Designing a nanobody against a DUF190 protein

An aspartate on a helix, offering its charged side chain for hydrogen bonding, lay within the chosen site on a DUF190 domain-containing protein from Bacteroidota. The site spanned that helix and the neighbouring strands, and the binder was a nanobody. All structures and outcomes here were computed, and none was checked by experiment.

Target sequence: MLQAQIFIDKDEVFGTQPLYEFIIQFLLKQNVAGATAFRGVIGFGEHHQLKRPDSLFSFDEPPMLITFIDEDEKVTDTLTALRKRVSSGFIVISKVDRFNM

Starting nanobody: QVQLVESVGGLVQPGDSLRLSCAASGPTSDVRAMAWFRQVPGKEREFVSHINRRGNTLYADSVEGRFTISRDSAKRTVYLQMNTLAPEDTAAYYCAASILRPISDDRYELDYSWGQGTLVTVSS

The predicted pose of the binder on its target:
């Protein structure tokens, strides 16, 4: 099995909707086994500048993490199809085994 | 490293058909899909089609219904059948292999290994 991890900025958009909402609906339409979006509390990227929620100036949001797990070919095909629509974001893949004990 | 060699393209007229092939050599155990991309000079490469190890296919909207990707696993070859060609299909066509590549620890990325490209020209 593979686990995909998709890191995007919370304030990114796709057309008229938040990018994270678009991606979750895309994954649902692709019939992945399940998907979850997590809101980051604090983080940094390539410029090593901390991004945190700031009640006074909310211009730099921490990243969102979207993750899903499925069979190998399902994960790789779904990510390939997603990249036809969305060029932004950082995507990594892990090999995982289901715990059944 | 997997190596990819495309067939010779061609000059054709609108409405014609053309079949491209891509022969793969070297290690293919990490290849997840074979794909075709195309590029018009001055523009970015665009996805055309892919076929995964189970034979499932994906197509760009612009070619769906006209192009067909297939493979011959015994010959390690992937094909692109291009029907009803139009001038907008003129491009350099690239064969690609989608490879699961380690980046650190137990983390991976999908990356493409590319062929050299072959020119297809559709003229009036």
């Amino acid at each position: 099995m593979l686990q995909a991890q998709i890191f995007i900025d919370k304030d990114e958009v796709f057309g008229t909707q938040p990018l994270y909402e678009f991606i979750i609906q895309f994954l649902l339409k692709q019939n992945v086994a399940g998907a979850t979006a997590f809101r980051g509390v604090i983080g940094f990227g390539e410029h090593h500048q901390l991004k945190r929620p700031d009640s006074l100036f909310s211009f730099d949001e921490p990243p969102m993490l979207i993750t899903f797990i499925d069979e190998d070919e399902k994960v790789t095909d779904t990510l390939t199809a997603l990249r036809k629509r969305v060029s932004s974001g950082f995507i990594v893949i892990s090999k995982v085994d289901r715990f059944n004990m | 490293q997997v190596q990819l060699v495309e067939s010779v393209g061609g000059l054709v007229q609108p409405g014609d058909s053309l079949r491209l092939s891509c022969a793969a050599s070297g290690p293919t155990s990490d290849v997840r899909a074979m794909a075709w991309f195309r590029q018009v000079p001055g523009k970015e490469r665009e996805f055309v089609s892919h076929i995964n190890r189970r034979g499932n296919t994906l197509y760009a909207d612009s070619v769906e219904g006209r192009f067909t990707i297939s493979r011959d696993s015994a010959k390690r070859t992937v094909y692109l059948q291009m029907n009803t060609l139009a001038p907008e299909d003129t491009a350099a066509y690239y064969c690609a292999a989608s490879i699961l590549r380690p980046i650190s620890d137990d983390r991976y990325e999908l990356d493409y290994s590319w062929g050299q490209g072959t020119l297809v020209t559709v003229s009036s």

Numbering runs sequentially along each chain, without an antibody numbering scheme. Edits always name nanobody residues, and the target's residues are marked as such. At the start, the nanobody's CDR2 loop met the helix around target D77, while CDR3 lay along the strand carrying target I93. Each mutant was compared with the parent, meaning the best design up to that point.

The first mutant, R32→Y in CDR1, was predicted to bind more tightly. The arginine had formed a salt bridge with target D72 but sat near the like charge of target K95. Tyrosine lay against target D72 and T76 instead, and the nanobody's L100 gained contact with target L2. A neutral ring may suit this spot of mixed charge. The edit was kept.

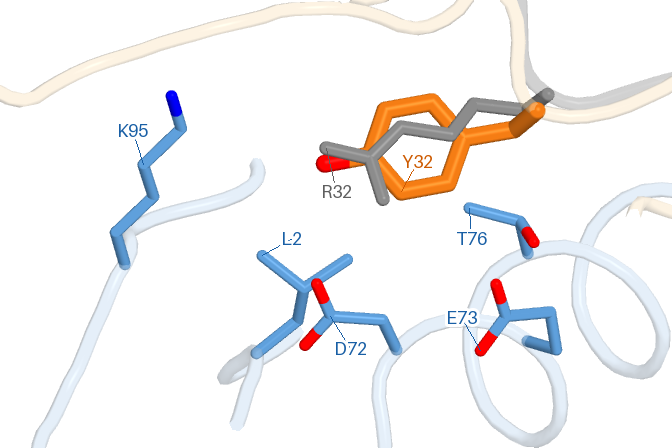
R32→Y near target D72, T76 and K95, with the old side chain gray, the new one orange and the target's residues blue. These views use one predicted model apiece and draw its polar contacts as dashes; the text follows the consensus of the predictions, so the two can differ.

Y108→M, in CDR3, gave weaker predicted binding and was dropped. Both residues made a backbone-to-backbone hydrogen bond with target I93 and rested against target I93 and K95. Methionine even added target S94, so the contacts did not explain the loss.

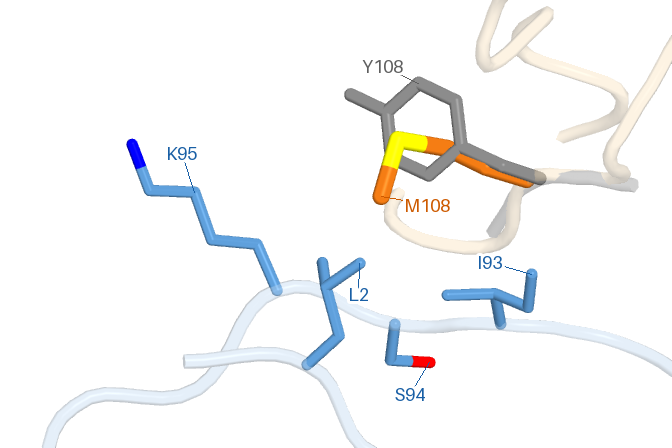
Y108→M beside target I93, S94 and K95.

With Y112→L, further along CDR3, the mutant was predicted to bind far more weakly. The tyrosine had only grazed target T80, yet with leucine no reliable complex emerged. The ring may have supported the loop's own shape.

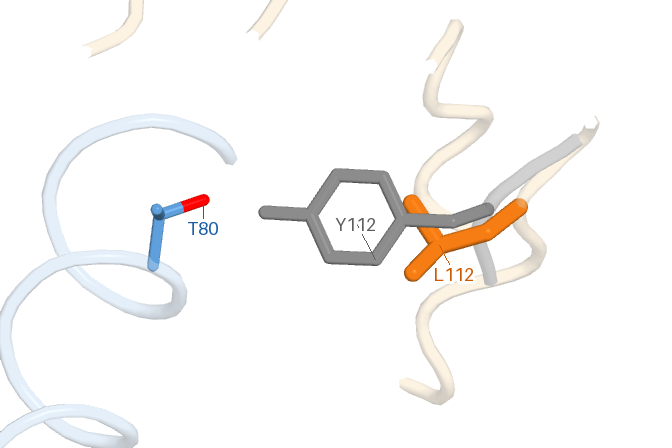
Y112→L, overlaid on the parent's pose, near target T80.

Pairing L100→D with Y112→V in CDR3 also weakened predicted binding greatly. L100 had nestled against target L2 and I93, a hydrophobic patch ill suited to a carboxylate, and the ring near target T80 was removed too. The mutant had no dependable pose, and either edit could have been responsible.

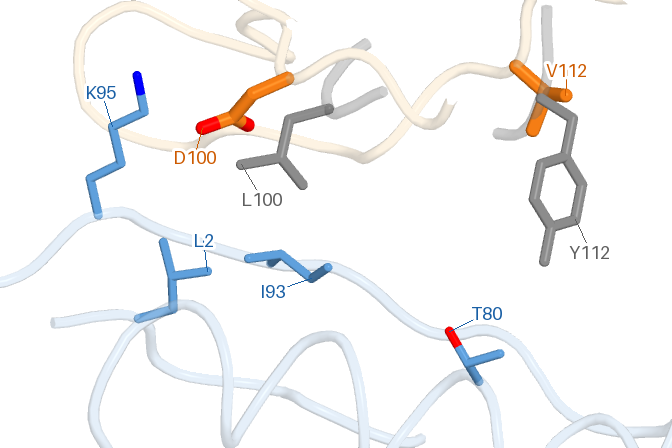
L100→D and Y112→V, overlaid on the parent's pose, near target L2, T80 and I93.

L100→V alone was predicted to bind much more weakly. Valine is still hydrophobic, but it is shorter and branches next to the backbone, so it may have failed to reach target L2 and I93 as leucine did. Its complex could not be modelled with confidence.

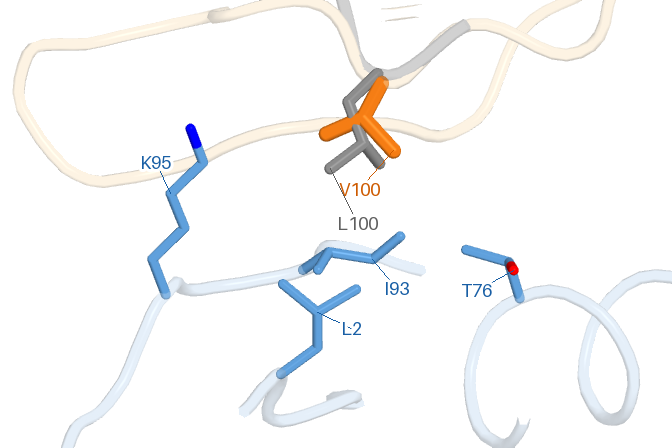
L100→V near target L2 and I93.

In CDR2, N52→Q caused a large fall in predicted binding. The asparagine had hydrogen-bonded to target D77 and lain against both it and target E73. Glutamine carries the same amide one carbon further out, yet gave no trustworthy pose, suggesting that the amide's placement mattered.

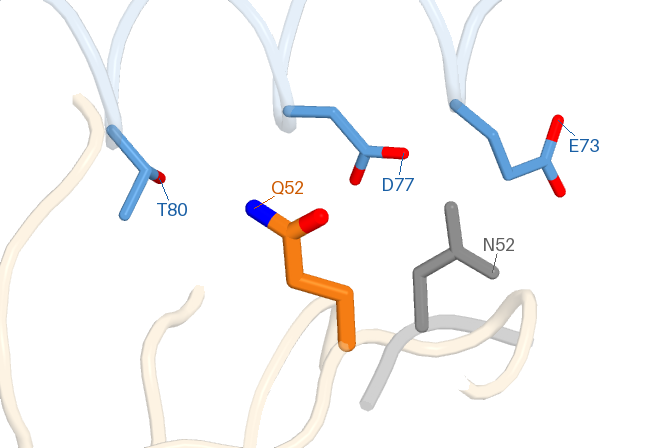
N52→Q near target E73 and D77.

The mutant carrying L100→F in CDR3 was predicted to bind far more weakly, and its position on the target was uncertain. Since a larger side chain fared as poorly as a smaller one, the space by target L2 and I93 seemed to call for leucine's shape as well as its hydrophobicity.

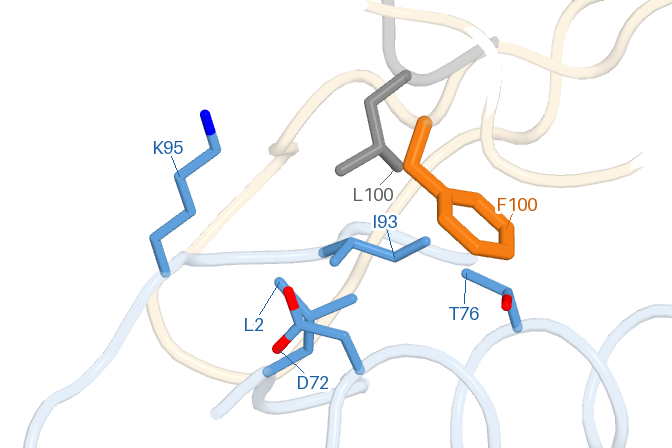
L100→F, overlaid on the parent's pose, near target L2 and I93.

D106→G and R107→V, together in CDR3, were predicted to tighten binding. D106 had made a hydrogen bond involving backbone with target S94, whereas glycine only brushed target I93 and S94. R107 had skimmed target Q5 and the strand from V92 to S94, while valine settled against target V92. Hydrophobic contact and a freer backbone may have outweighed the lost bond, though the edits were never separated. Both were carried forward.

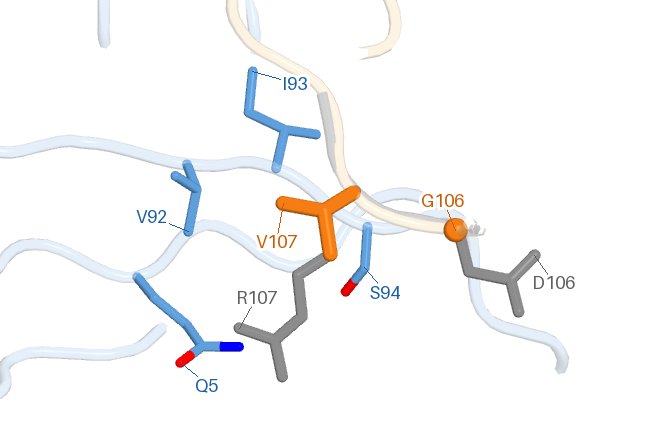
D106→G and R107→V beside target Q5, V92, I93 and S94.

L110→M, in CDR3, left predicted binding about the same. In this parent the leucine lay against target T76, and methionine also reached target I93. The added contact brought no clear benefit, so the parent was unchanged.

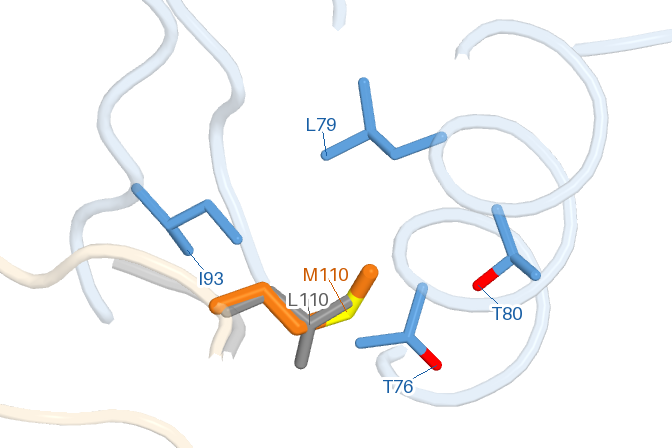
L110→M among target T76, L79, T80 and I93.

Combining S98→L with L110→M in CDR3 produced a mutant predicted to bind more tightly, and it became the parent. S98 had made no consistent contact, and leucine only lightly touched target T76 and T80. M110, however, now reached target L79 as well as T76 and I93. The nanobody's F47 and L58 gained contact with target T80, and its Y59 a backbone hydrogen bond to target K84. Because L110→M alone had been neutral, L98 appeared to matter, perhaps by helping to seat the methionine.

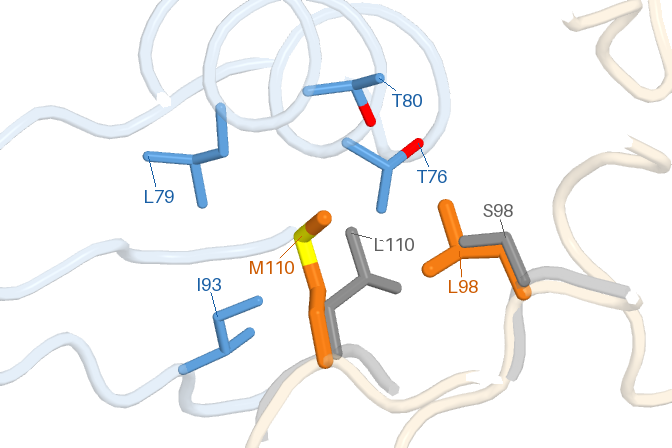
S98→L and L110→M near target T76, L79, T80 and I93.

Y108→L, in CDR3, made no real difference to predicted binding and was not kept. Leucine preserved the backbone hydrogen bond with target I93 and the contacts with target I93 and K95. An aromatic ring was apparently dispensable here.

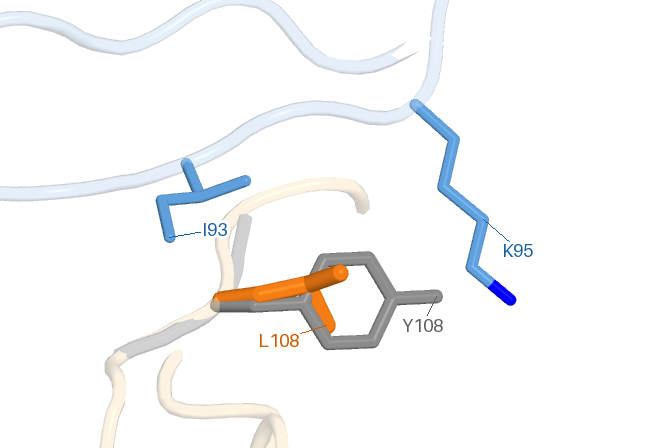
Y108→L beside target I93 and K95.

The CDR3 pair L98→P and Y108→M was predicted to bind far more weakly. Proline kept only a glancing contact with target T80, and methionine held onto target I93 but traded target K95 for S94. The nanobody's Y32 gained target E73, but its H50 lost its hold on target D77, and its F47 left target T80. Proline may have distorted the loop, although Y108→M had already been unfavorable in an earlier parent.

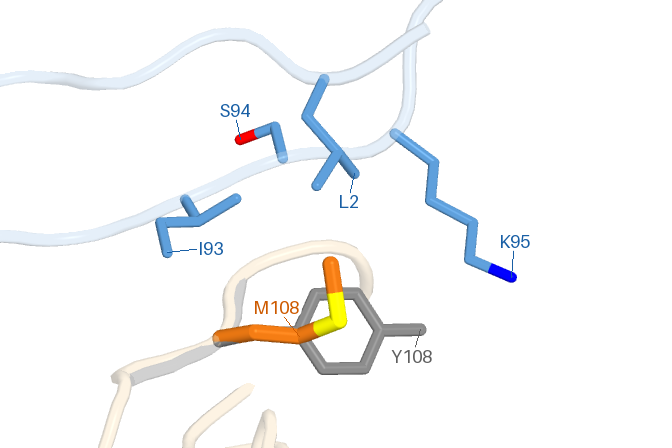
Y108→M near target L2, I93, S94 and K95.

Predicted binding weakened with M110→S in CDR3. Methionine had bridged helix and strand through target T76, L79 and I93, whereas serine made no lasting contact. A small polar side chain probably left this largely hydrophobic space unfilled.

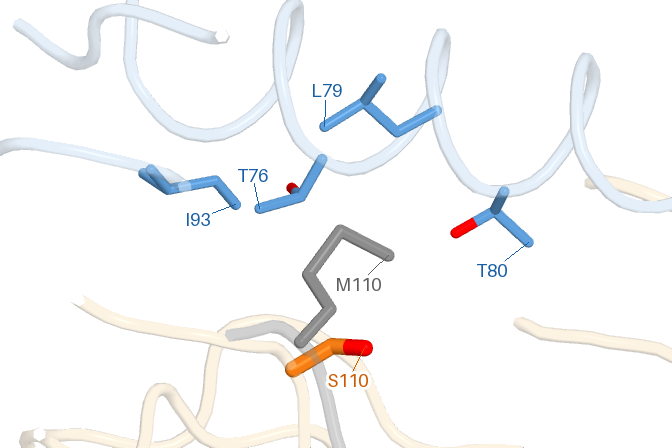
M110→S near target T76, L79 and I93.

N52→L, in CDR2, was predicted to bind much more weakly. Leucine still touched target D77 but could not hydrogen-bond to it, and it no longer met target E73. The nanobody's H50 also lost target D77, and its F47 lost target T80. New contacts, a salt bridge from R54 to target D77 and L58 against target K84, did not compensate. The position seemed to need polarity as well as the proper length.

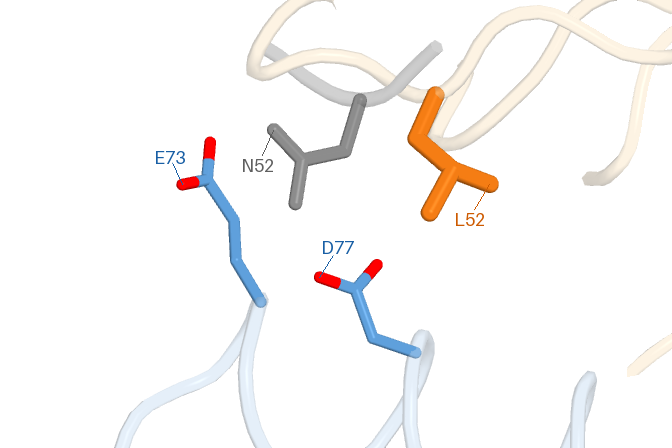
N52→L beside target E73 and D77.

Making N52→R in CDR2 along with Y112→D in CDR3 sharply reduced predicted binding, and no credible pose remained. Arginine complements the charge of target E73 and D77 but is much longer than asparagine, and aspartate replaced the ring near target T80. Both positions had been sensitive alone, so the blame could not be assigned.

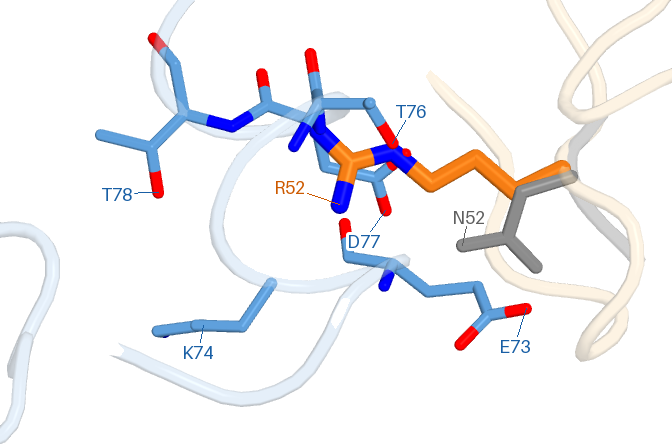
N52→R, overlaid on the parent's pose, near target E73 and D77.

A mutant with R54→W and N56→Y in CDR2 was predicted to bind far more weakly. R54 had formed a salt bridge with target E73, and N56 had sat at the fringe of target D77. The mutant could not be placed reliably. Lost charge or added bulk against this acidic surface could each account for that.

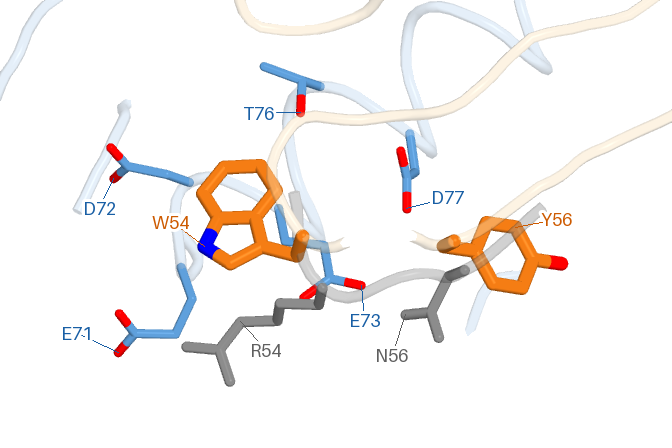
R54→W and N56→Y near target E73 and D77.

N56→D in CDR2, joined by L100→A in CDR3, led to much weaker predicted binding. The new aspartate put a negative charge near target D77. Alanine lost target L2 and scarcely reached target I93, and the nanobody's M110 slipped away from target L79. Repulsion and poorer packing may both have contributed.

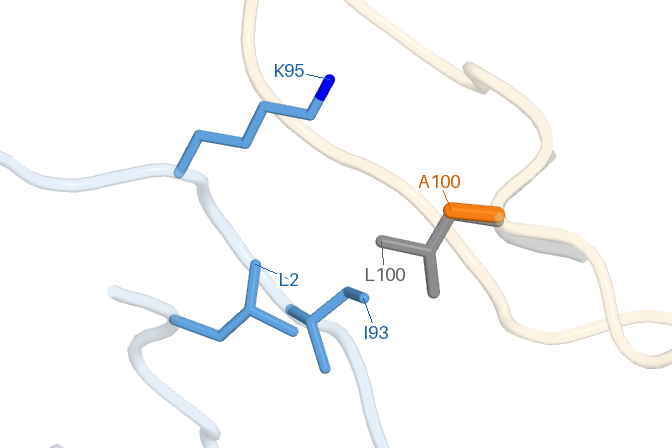
L100→A near target L2, I93 and K95.

Restoring two starting residues, with Y32→R in CDR1 and M110→L in CDR3, gave a mutant predicted to bind more weakly. Arginine regained its salt bridge with target D72 and its awkward closeness to target K95, while leucine fell short of target L79. The nanobody's R53 lost its salt bridges to target D72 and E73, and its H50 sat less closely on target D77. This agreed with the earlier preference for tyrosine, without isolating either edit.

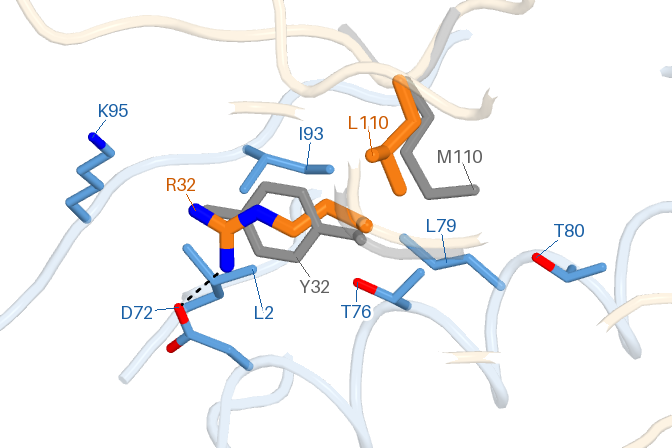
Y32→R and M110→L near target D72, T76, L79 and K95.

With R53→Y in CDR2 and L98→F in CDR3, predicted binding fell steeply and no convincing complex formed. Tyrosine could not replace the salt bridges from R53 to target D72 and E73, and phenylalanine may have crowded the loop near target T76 and T80. Their separate effects remained unknown.

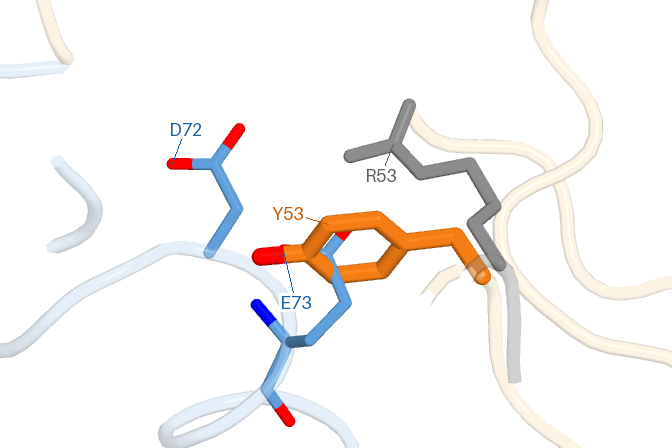
R53→Y, overlaid on the parent's pose, near target D72 and E73.

The best design overall carried R32→Y, S98→L, D106→G, R107→V and L110→M. It was predicted to bind far more tightly than the starting nanobody, although its modelled interface was only moderately confident.

Final nanobody: QVQLVESVGGLVQPGDSLRLSCAASGPTSDVYAMAWFRQVPGKEREFVSHINRRGNTLYADSVEGRFTISRDSAKRTVYLQMNTLAPEDTAAYYCAALILRPISDGVYEMDYSWGQGTLVTVSS

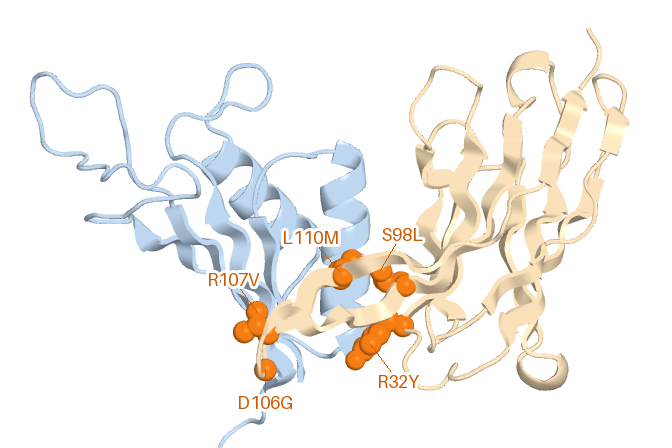
The whole final complex, with the target pale blue, the nanobody pale orange and the side chains that differ from the start as orange spheres.

The predictions favored a binder that met the acidic helix with polar and basic groups. The nanobody's H50 and N52 hydrogen-bonded to target D77, and neither a longer amide nor leucine could stand in for the asparagine. Its R53 and R54 supplied positive charge for target D72 and E73, though they were only tested alongside other edits. At position 32, where target K95 lay near D72, tyrosine was preferred to arginine. Further along the helix, the nanobody's F47, L58 and Y59 covered target T80 and K84.

Toward the strands, the predictions favored well-fitted hydrophobic side chains: leucine at 100 for target L2 and I93, methionine at 110 together with leucine at 98 for target T76, L79 and I93, and valine at 107, accompanied by glycine at 106, for target V92. Position 108 bonded to the backbone of target I93 and accepted tyrosine or leucine better than methionine. The changes to avoid were resizing L100, replacing N52, putting a small polar residue at 110 and removing Y112, which mattered despite its slight contact. Negative charge near target D77 and proline at 98 were also suspect, on the weaker evidence of paired edits.